# Reshaping a nanobody against an acidic loop surface

An acidic protein surface poses a chemical problem: its carboxylates are comfortable in water, and a binder that covers them must replace the hydrogen bonds they lose. Here the site, on an FeS cluster biogenesis domain-containing protein from Lactobacillales, mixed acidic loops with exposed hydrophobic side chains.

Target sequence: MDLHITPTAAARFPEGHDLYILTSNDGSNQFSSAAGCCMIGERFLITPIDEPLDPYNELVSSNQFTFFTSTYDQMFLTGHLILDVHPTSGTLILKNESGYLDTNLLLESSPQLKQTNA

Starting nanobody: QVQLVESGGGVVQPGRSLRLSCAASGSTSNIFTMGWYRQAPGKQRELVASIRPSNGGTNYADSVKGRFTISRDNSKNTMYLQMNSLKPEDTAVYYCYALAYELDYSGKKKLKRYWGQGTQVTVSS

The two are predicted to dock like this:
């Protein structure tokens, strides 16, 4: 699996970051919550990181930035991925050879932990 | 596989300096990040400083900014931590670490974390 980021999508990325995680927005990780699970949009998120962290140890070959994902996320992220901006809605979209994977992908401007241990 | 060996720890008075070294051996061409963590008694291990070999980019914990400097000699696969203006709160075991690319069973690239044995730094009068 690899990732191509269009120039318009790349312009949405925050300044000062070159490392990113691409992961599910399903509450299975520290960056998401279960409250948004199973929505048609917002199925995935991209968040910047300062240093790689577990379980995001798998490199995603990309044309820009350095992306990591997990073995779990690769169950849902397959094929040749394209991250683009929808021409009408202006949302970030993620697609592959089979169609849309996400019609409103969330791009964080900084790391935001959604699940805190009690 | 990457092997890491730290050296340069010791006992020093407050305000003095120490220089830690970390020699890397094995599959060192695949190192993505190298750096130092420290762990004081009863505390969690914390990042001190890191360096990315590909571009020389550095990252420092706020508590050491301006006092500590990380550097690397690519020809020797050796990383250094210059620790100036040492304080009693810098007392800890310092661990060298590396993140290196490795192929998994399916042939995909993954990052794996490696640790040194640790070196004690004690700052006391």
């Amino acid at each position: 699996m690899d990732l191509h980021i269009t120039p318009t999508a790349a312009a949405r990325f925050p300044e000062g970051h070159d490392l990113y995680i691409l992961t599910s927005n399903d509450g299975s990780n520290q960056f998401s919550s279960a409250a948004g699970c199973c929505m048609i949009g917002e199925r995935f998120l991209i968040t910047p990181i300062d240093e790689p962290l577990d379980p995001y140890n798998e490199l995603v070959s990309s044309n820009q930035f350095t992306f990591f994902t997990s073995t779990y996320d690769q169950m849902f992220l397959t094929g040749h991925l394209i991250l683009d901006v929808h021409p009408t809605s202006g949302t970030l979209i993620l697609k592959n050879e089979s169609g849309y994977l996400d019609t409103n992908l969330l791009l964080e401007s900084s790391p935001q932990l959604k699940q805190t241990n009690a | 596989q990457v092997q890491l060996v730290e050296s340069g720890g010791g006992v020093v008075q407050p305000g003095r300096s120490l220089r830690l070294s970390c020699a890397a051996s094995g599959s060192t061409s695949n190192i993505f990040t190298m750096g130092w963590y420290r762990q004081a008694p009863g505390k969690q291990r914390e990042l001190v400083a890191s360096i990315r070999p590909s571009n020389g980019g550095t990252n420092y914990a706020d508590s050491v900014k301006g006092r500590f400097t990380i550097s690397r000699d690519n020809s020797k696969n050796t990383m250094y931590l210059q620790m100036n203006s040492l304080k009693p709160e810098d007392t800890a075991v310092y661990y060298c670490y590396a993140l290196a690319y490795e192929l998994d069973y399916s042939g995909k690239k993954k990052l794996k974390r490696y640790w040194g044995q640790g070196t004690q730094v004690t700052v006391s009068s």

Residues are numbered sequentially along each chain, without an antibody numbering scheme. All structures and effects on binding were computed, and none was measured experimentally. Each step applied one or more substitutions to the working design, the best candidate up to that point, and was judged against it.

## 1. F32→Y

F32→Y, in the binder's CDR1, was predicted to disfavor binding. F32 had rested against target L19, P52 and F68, a nonpolar patch where an added hydroxyl might lack a partner. The variant could not be placed reliably, so that explanation is an inference. F32 stayed.

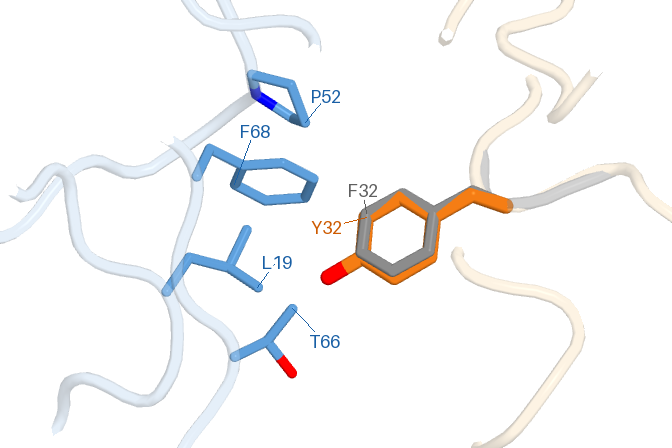
F32→Y laid onto the earlier pose near target L19, P52, T66 and F68, with the old side chain gray, the new one orange and target residues blue. Only one of the repeated predictions is pictured each time, with dashes for its possible hydrogen bonds; the text goes by what most predictions agree on, which may be fewer bonds.

## 2. K109→E

The K109→E variant, altered in CDR3, had weaker predicted binding than the working design. K109 had only grazed target N57, E58 and L59, and the variant's position was uncertain. Reversing a charge near E58 could be costly, but such light contacts did not establish a cause. K109 was retained.

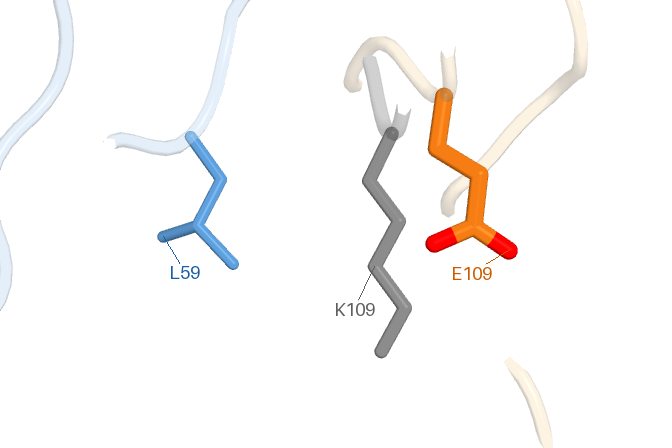
K109→E laid onto the earlier pose beside target L59.

## 3. K110→Q and R113→S

Together, K110→Q and R113→S in CDR3 weakened predicted affinity. K110 had formed a salt bridge with target E58, while R113 hydrogen-bonded to the backbone of target P52. No dependable complex emerged. Losing positive charge and reach against an acidic surface plausibly hurt, though neither substitution could be blamed individually. Both were dropped.

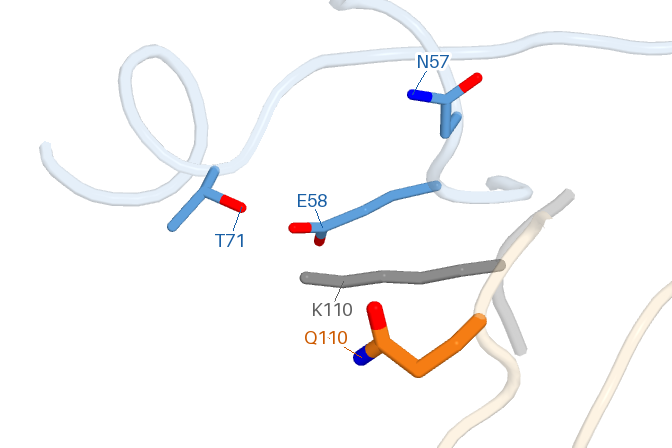
K110→Q laid onto the earlier pose near target N57, E58 and T71.

## 4. F32→D

Introducing F32→D lowered predicted binding and again left the placement unresolved. Aspartate offered a small, charged group where the ring had covered target L19, P52 and F68. Together with the tyrosine result, this suggested a preference for a wholly nonpolar side chain. The starting nanobody remained the working design.

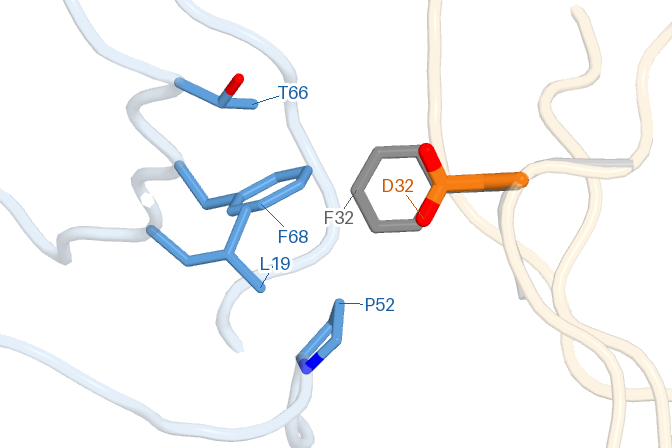
F32→D laid onto the earlier pose near target L19, P52, T66 and F68.

## 5. L99→N

L99→N, in CDR3, strongly favored binding in the model. Leucine had leaned on target P52; asparagine kept that contact and added a hydrogen bond to target E51. Elsewhere, binder T33 gained a hydrogen bond to E51, binder N59 met target D50, and binder Y101 reached target F68.

An amide can donate hydrogen bonds to a carboxylate, which leucine cannot, and satisfying E51 probably helped the surrounding interface settle. This variant became the working design.

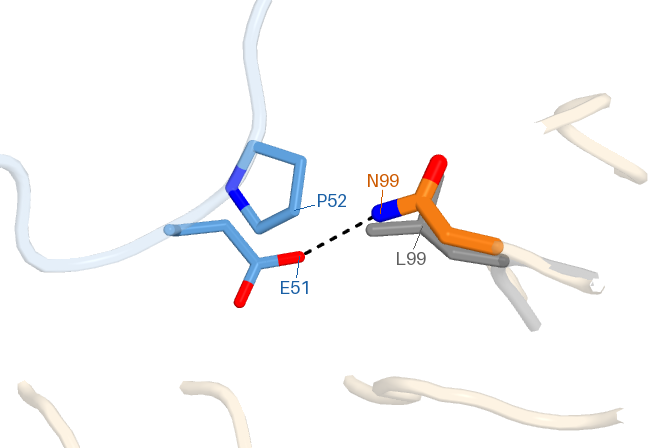
L99→N beside target E51 and P52.

## 6. T33→S and N99→D

The variant combining T33→S in CDR1 with N99→D had far weaker predicted binding than the working design. Both original residues had hydrogen-bonded to target E51, and the new complex could not be modelled with confidence. Serine keeps a hydroxyl, whereas aspartate replaces a donor with a negative charge facing E51. That made N99→D the likelier culprit, although it was not tested alone. Neither was kept.

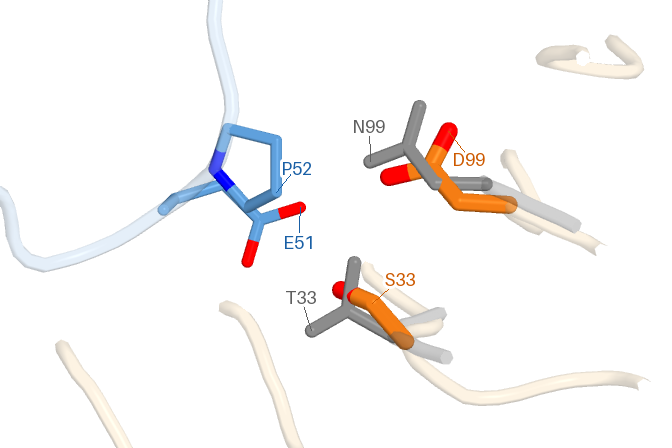
T33→S and N99→D laid onto the earlier pose near target E51 and P52.

## 7. Y101→L and K110→R

Y101→L with K110→R, both in CDR3, improved predicted affinity. Leucine preserved tyrosine's contacts with target L59 and F68. Arginine kept the salt bridge to target E58 and also lay against target N57. A compact hydrophobe may have fitted better, or the broad guanidinium group may have covered the loop more fully. The credit could not be divided, and both entered the working design.

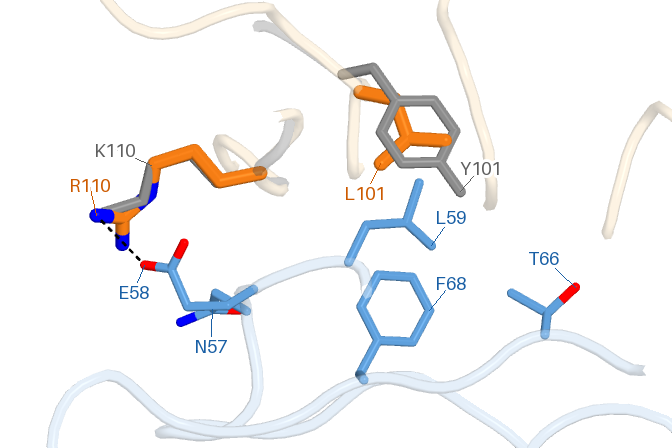
Y101→L and K110→R among target N57, E58, L59, T66 and F68.

## 8. R52→K and R110→K

Introducing R52→K in CDR2 alongside R110→K lowered predicted binding. K52 still paired with target D18, and K110 still paired with target E58 and touched N57, so the contacts did not explain the decline. Arginine's wider hydrogen-bonding group may have mattered at either position. Both arginines stayed.

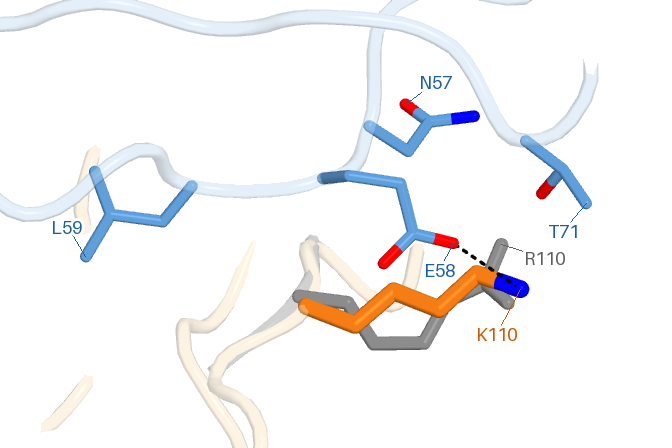
R110→K near target N57, E58, L59 and T71.

## 9. A100→I and R113→K

A100→I and R113→K, in CDR3, had a neutral influence on predicted binding. Neither alanine nor isoleucine at position 100 engaged the target consistently. R113 had by now formed a salt bridge with target D54, which lysine did not maintain. That bridge apparently contributed little, unless isoleucine offset its loss. The working design was unchanged.

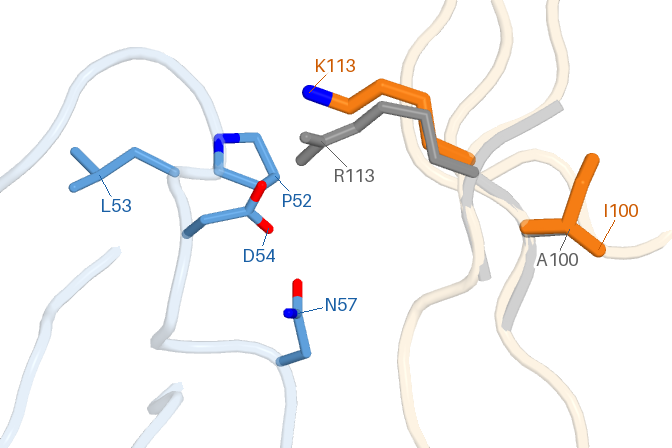
A100→I and R113→K with target P52, L53, D54 and N57.

## 10. S50→R and N55→P

The variant carrying S50→R and N55→P in CDR2 was predicted to bind more weakly than the working design. Binder position 50 exchanged its hydrogen bond to target E51 for a salt bridge with target D50. P55 pressed against target D18, which asparagine had only brushed, and binder R52 gained contacts with target L19 and the D50 backbone.

However, binder T33 lost its hold on E51, and binder F32 left target P52. The new contacts seemingly did not repay those losses, and both substitutions were discarded.

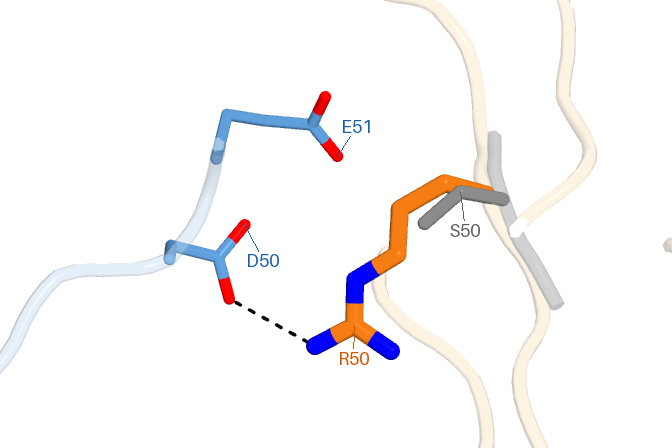
S50→R near target D50 and E51, with the old binder laid onto the new pose.

## 11. Y97→R and R110→M

Y97→R with R110→M, in CDR3, greatly weakened predicted affinity. Y97 had lain against target E51 and hydrogen-bonded to it; arginine formed a salt bridge instead. Binder Y37 picked up E51 and binder N99 touched target P52, but binder T33 lost E51 and binder F32 lost target T66. Methionine, meanwhile, gave up R110's contacts with target N57 and E58.

Either the disturbance around E51 or the missing bridge to E58 could have been responsible. Neither substitution was carried forward.

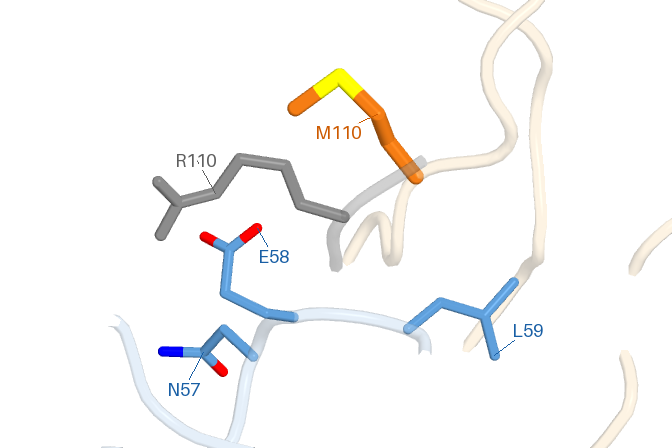
R110→M near target N57, E58 and L59.

## 12. Y97→H and L101→Y

Introducing Y97→H and L101→Y sharply lowered predicted binding, with no reliable arrangement of the complex. The shorter histidine may have failed to reach target E51 as Y97 had. Tyrosine at 101 had been accommodated beside target L59 and F68 in earlier designs, which cast more suspicion on position 97 without isolating it. Y97 and L101 remained.

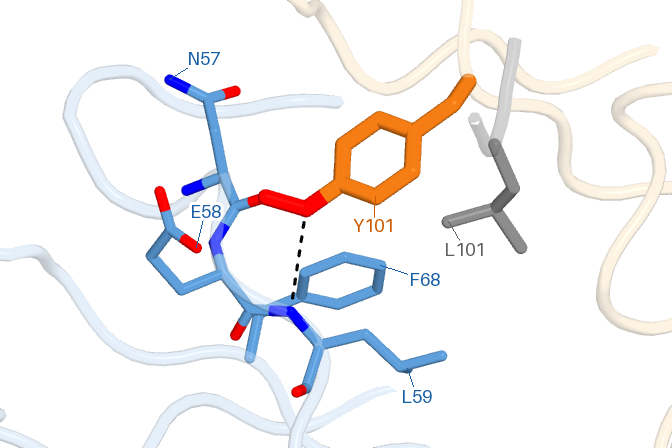
L101→Y near target N57, E58, L59 and F68.

## 13. K112→H

K112→H, in CDR3, strongly disfavored binding in the model. K112 had made no persistent contact with the target, and histidine only skimmed target P52. Yet the nanobody moved on the surface, and its R113 lost the bridge to target D54. Because that bridge had seemed dispensable in step 9, an indirect effect on loop shape or overall charge was more plausible. K112 was retained.

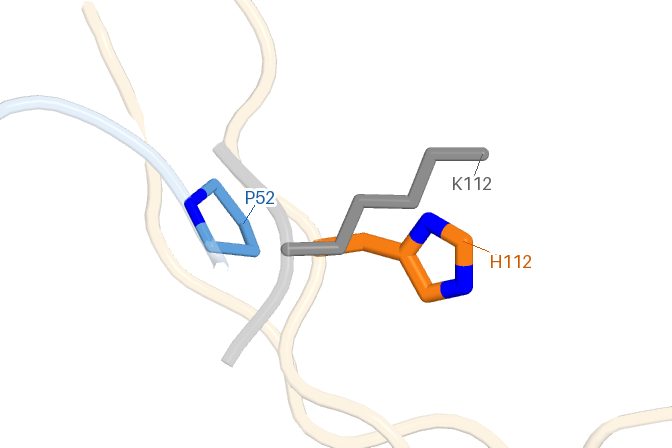
K112→H near target P52, with the old binder laid onto the new pose.

## 14. T33→S, G57→K and K108→N

The variant with T33→S, G57→K and K108→N had stronger predicted binding than the working design. In CDR1, S33 kept the hydrogen bond to target E51 while giving up threonine's close packing with E51 and P52. In CDR2, where glycine had made no lasting contact, K57 formed a salt bridge with target D18 and a hydrogen bond to the backbone of target G16. In CDR3, N108 lost lysine's faint contact with target Q74.

K57 offered the most evident explanation, though its effect was not isolated. All three joined the working design.

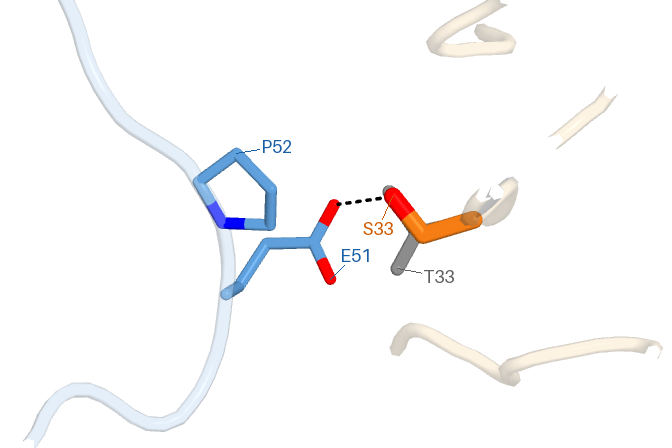
T33→S beside target E51 and P52.

## 15. K109→E and R113→K

K109→E with R113→K left predicted affinity about as it was. E109 preserved lysine's packing and backbone hydrogen bond with target L59, while K113 again let go of target D54. A backbone bond does not require a particular side chain, which may explain the tolerance. K109→E had fared worse in step 2, when that bond was absent, so its effect appeared to depend on context. Neither substitution was adopted.

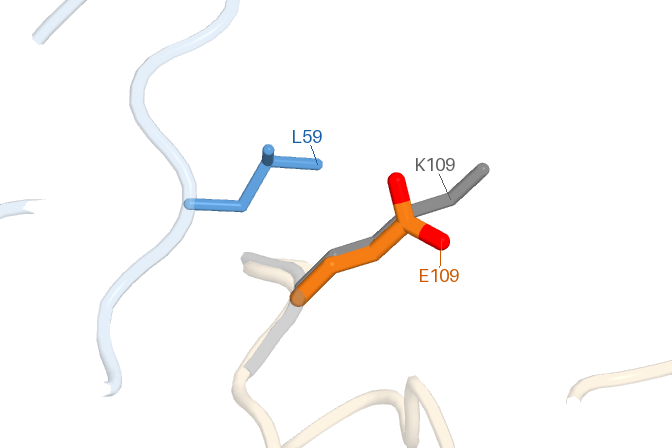
K109→E beside target L59.

## The resulting design

The best design came from step 14 and carried T33→S, G57→K, L99→N, Y101→L, K108→N and K110→R. Its interface was modelled with confidence, and its predicted binding was far stronger than that of the starting nanobody.

Final sequence: QVQLVESGGGVVQPGRSLRLSCAASGSTSNIFSMGWYRQAPGKQRELVASIRPSNGKTNYADSVKGRFTISRDNSKNTMYLQMNSLKPEDTAVYYCYANALELDYSGNKRLKRYWGQGTQVTVSS

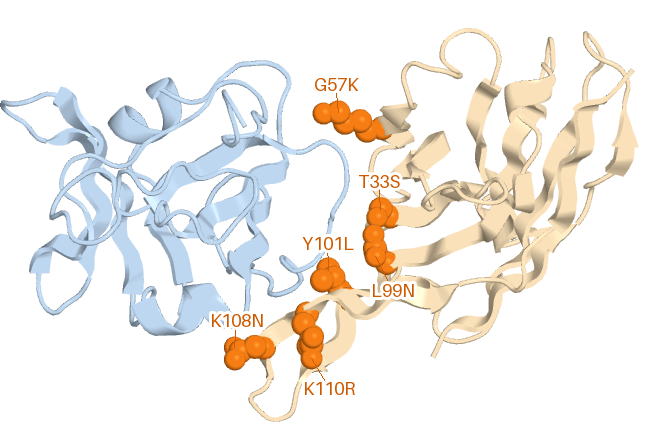
The final complex, with the target pale blue, the binder pale orange and side chains that differ from the start as orange spheres.

## What this target wants

The predictions favored neutral hydrogen-bond donors around target E51, supplied by binder S33, S50, Y97 and N99. Asparagine at 99 gave the clearest individual gain. They also favored nonpolar cover from binder F32, L101 and L111 across target L19, P52, L59 and F68, with binder residues 109 and 111 pairing through their backbones to target L59 and N57.

Long, positive side chains suited the flanking acids: binder R52 and K57 at target D18, and binder R110 at target E58. The bridge from binder R113 to target D54 appeared less important.

The predictions argued against added polarity at binder position 32 and against histidine at 112. More tentatively, since these substitutions came in pairs, they disfavored an acid at 99, loss of the charge at 110, and replacement of S50 or Y97. Even on this acidic surface, variants that traded a neutral donor to E51 for an arginine salt bridge were predicted to bind less well.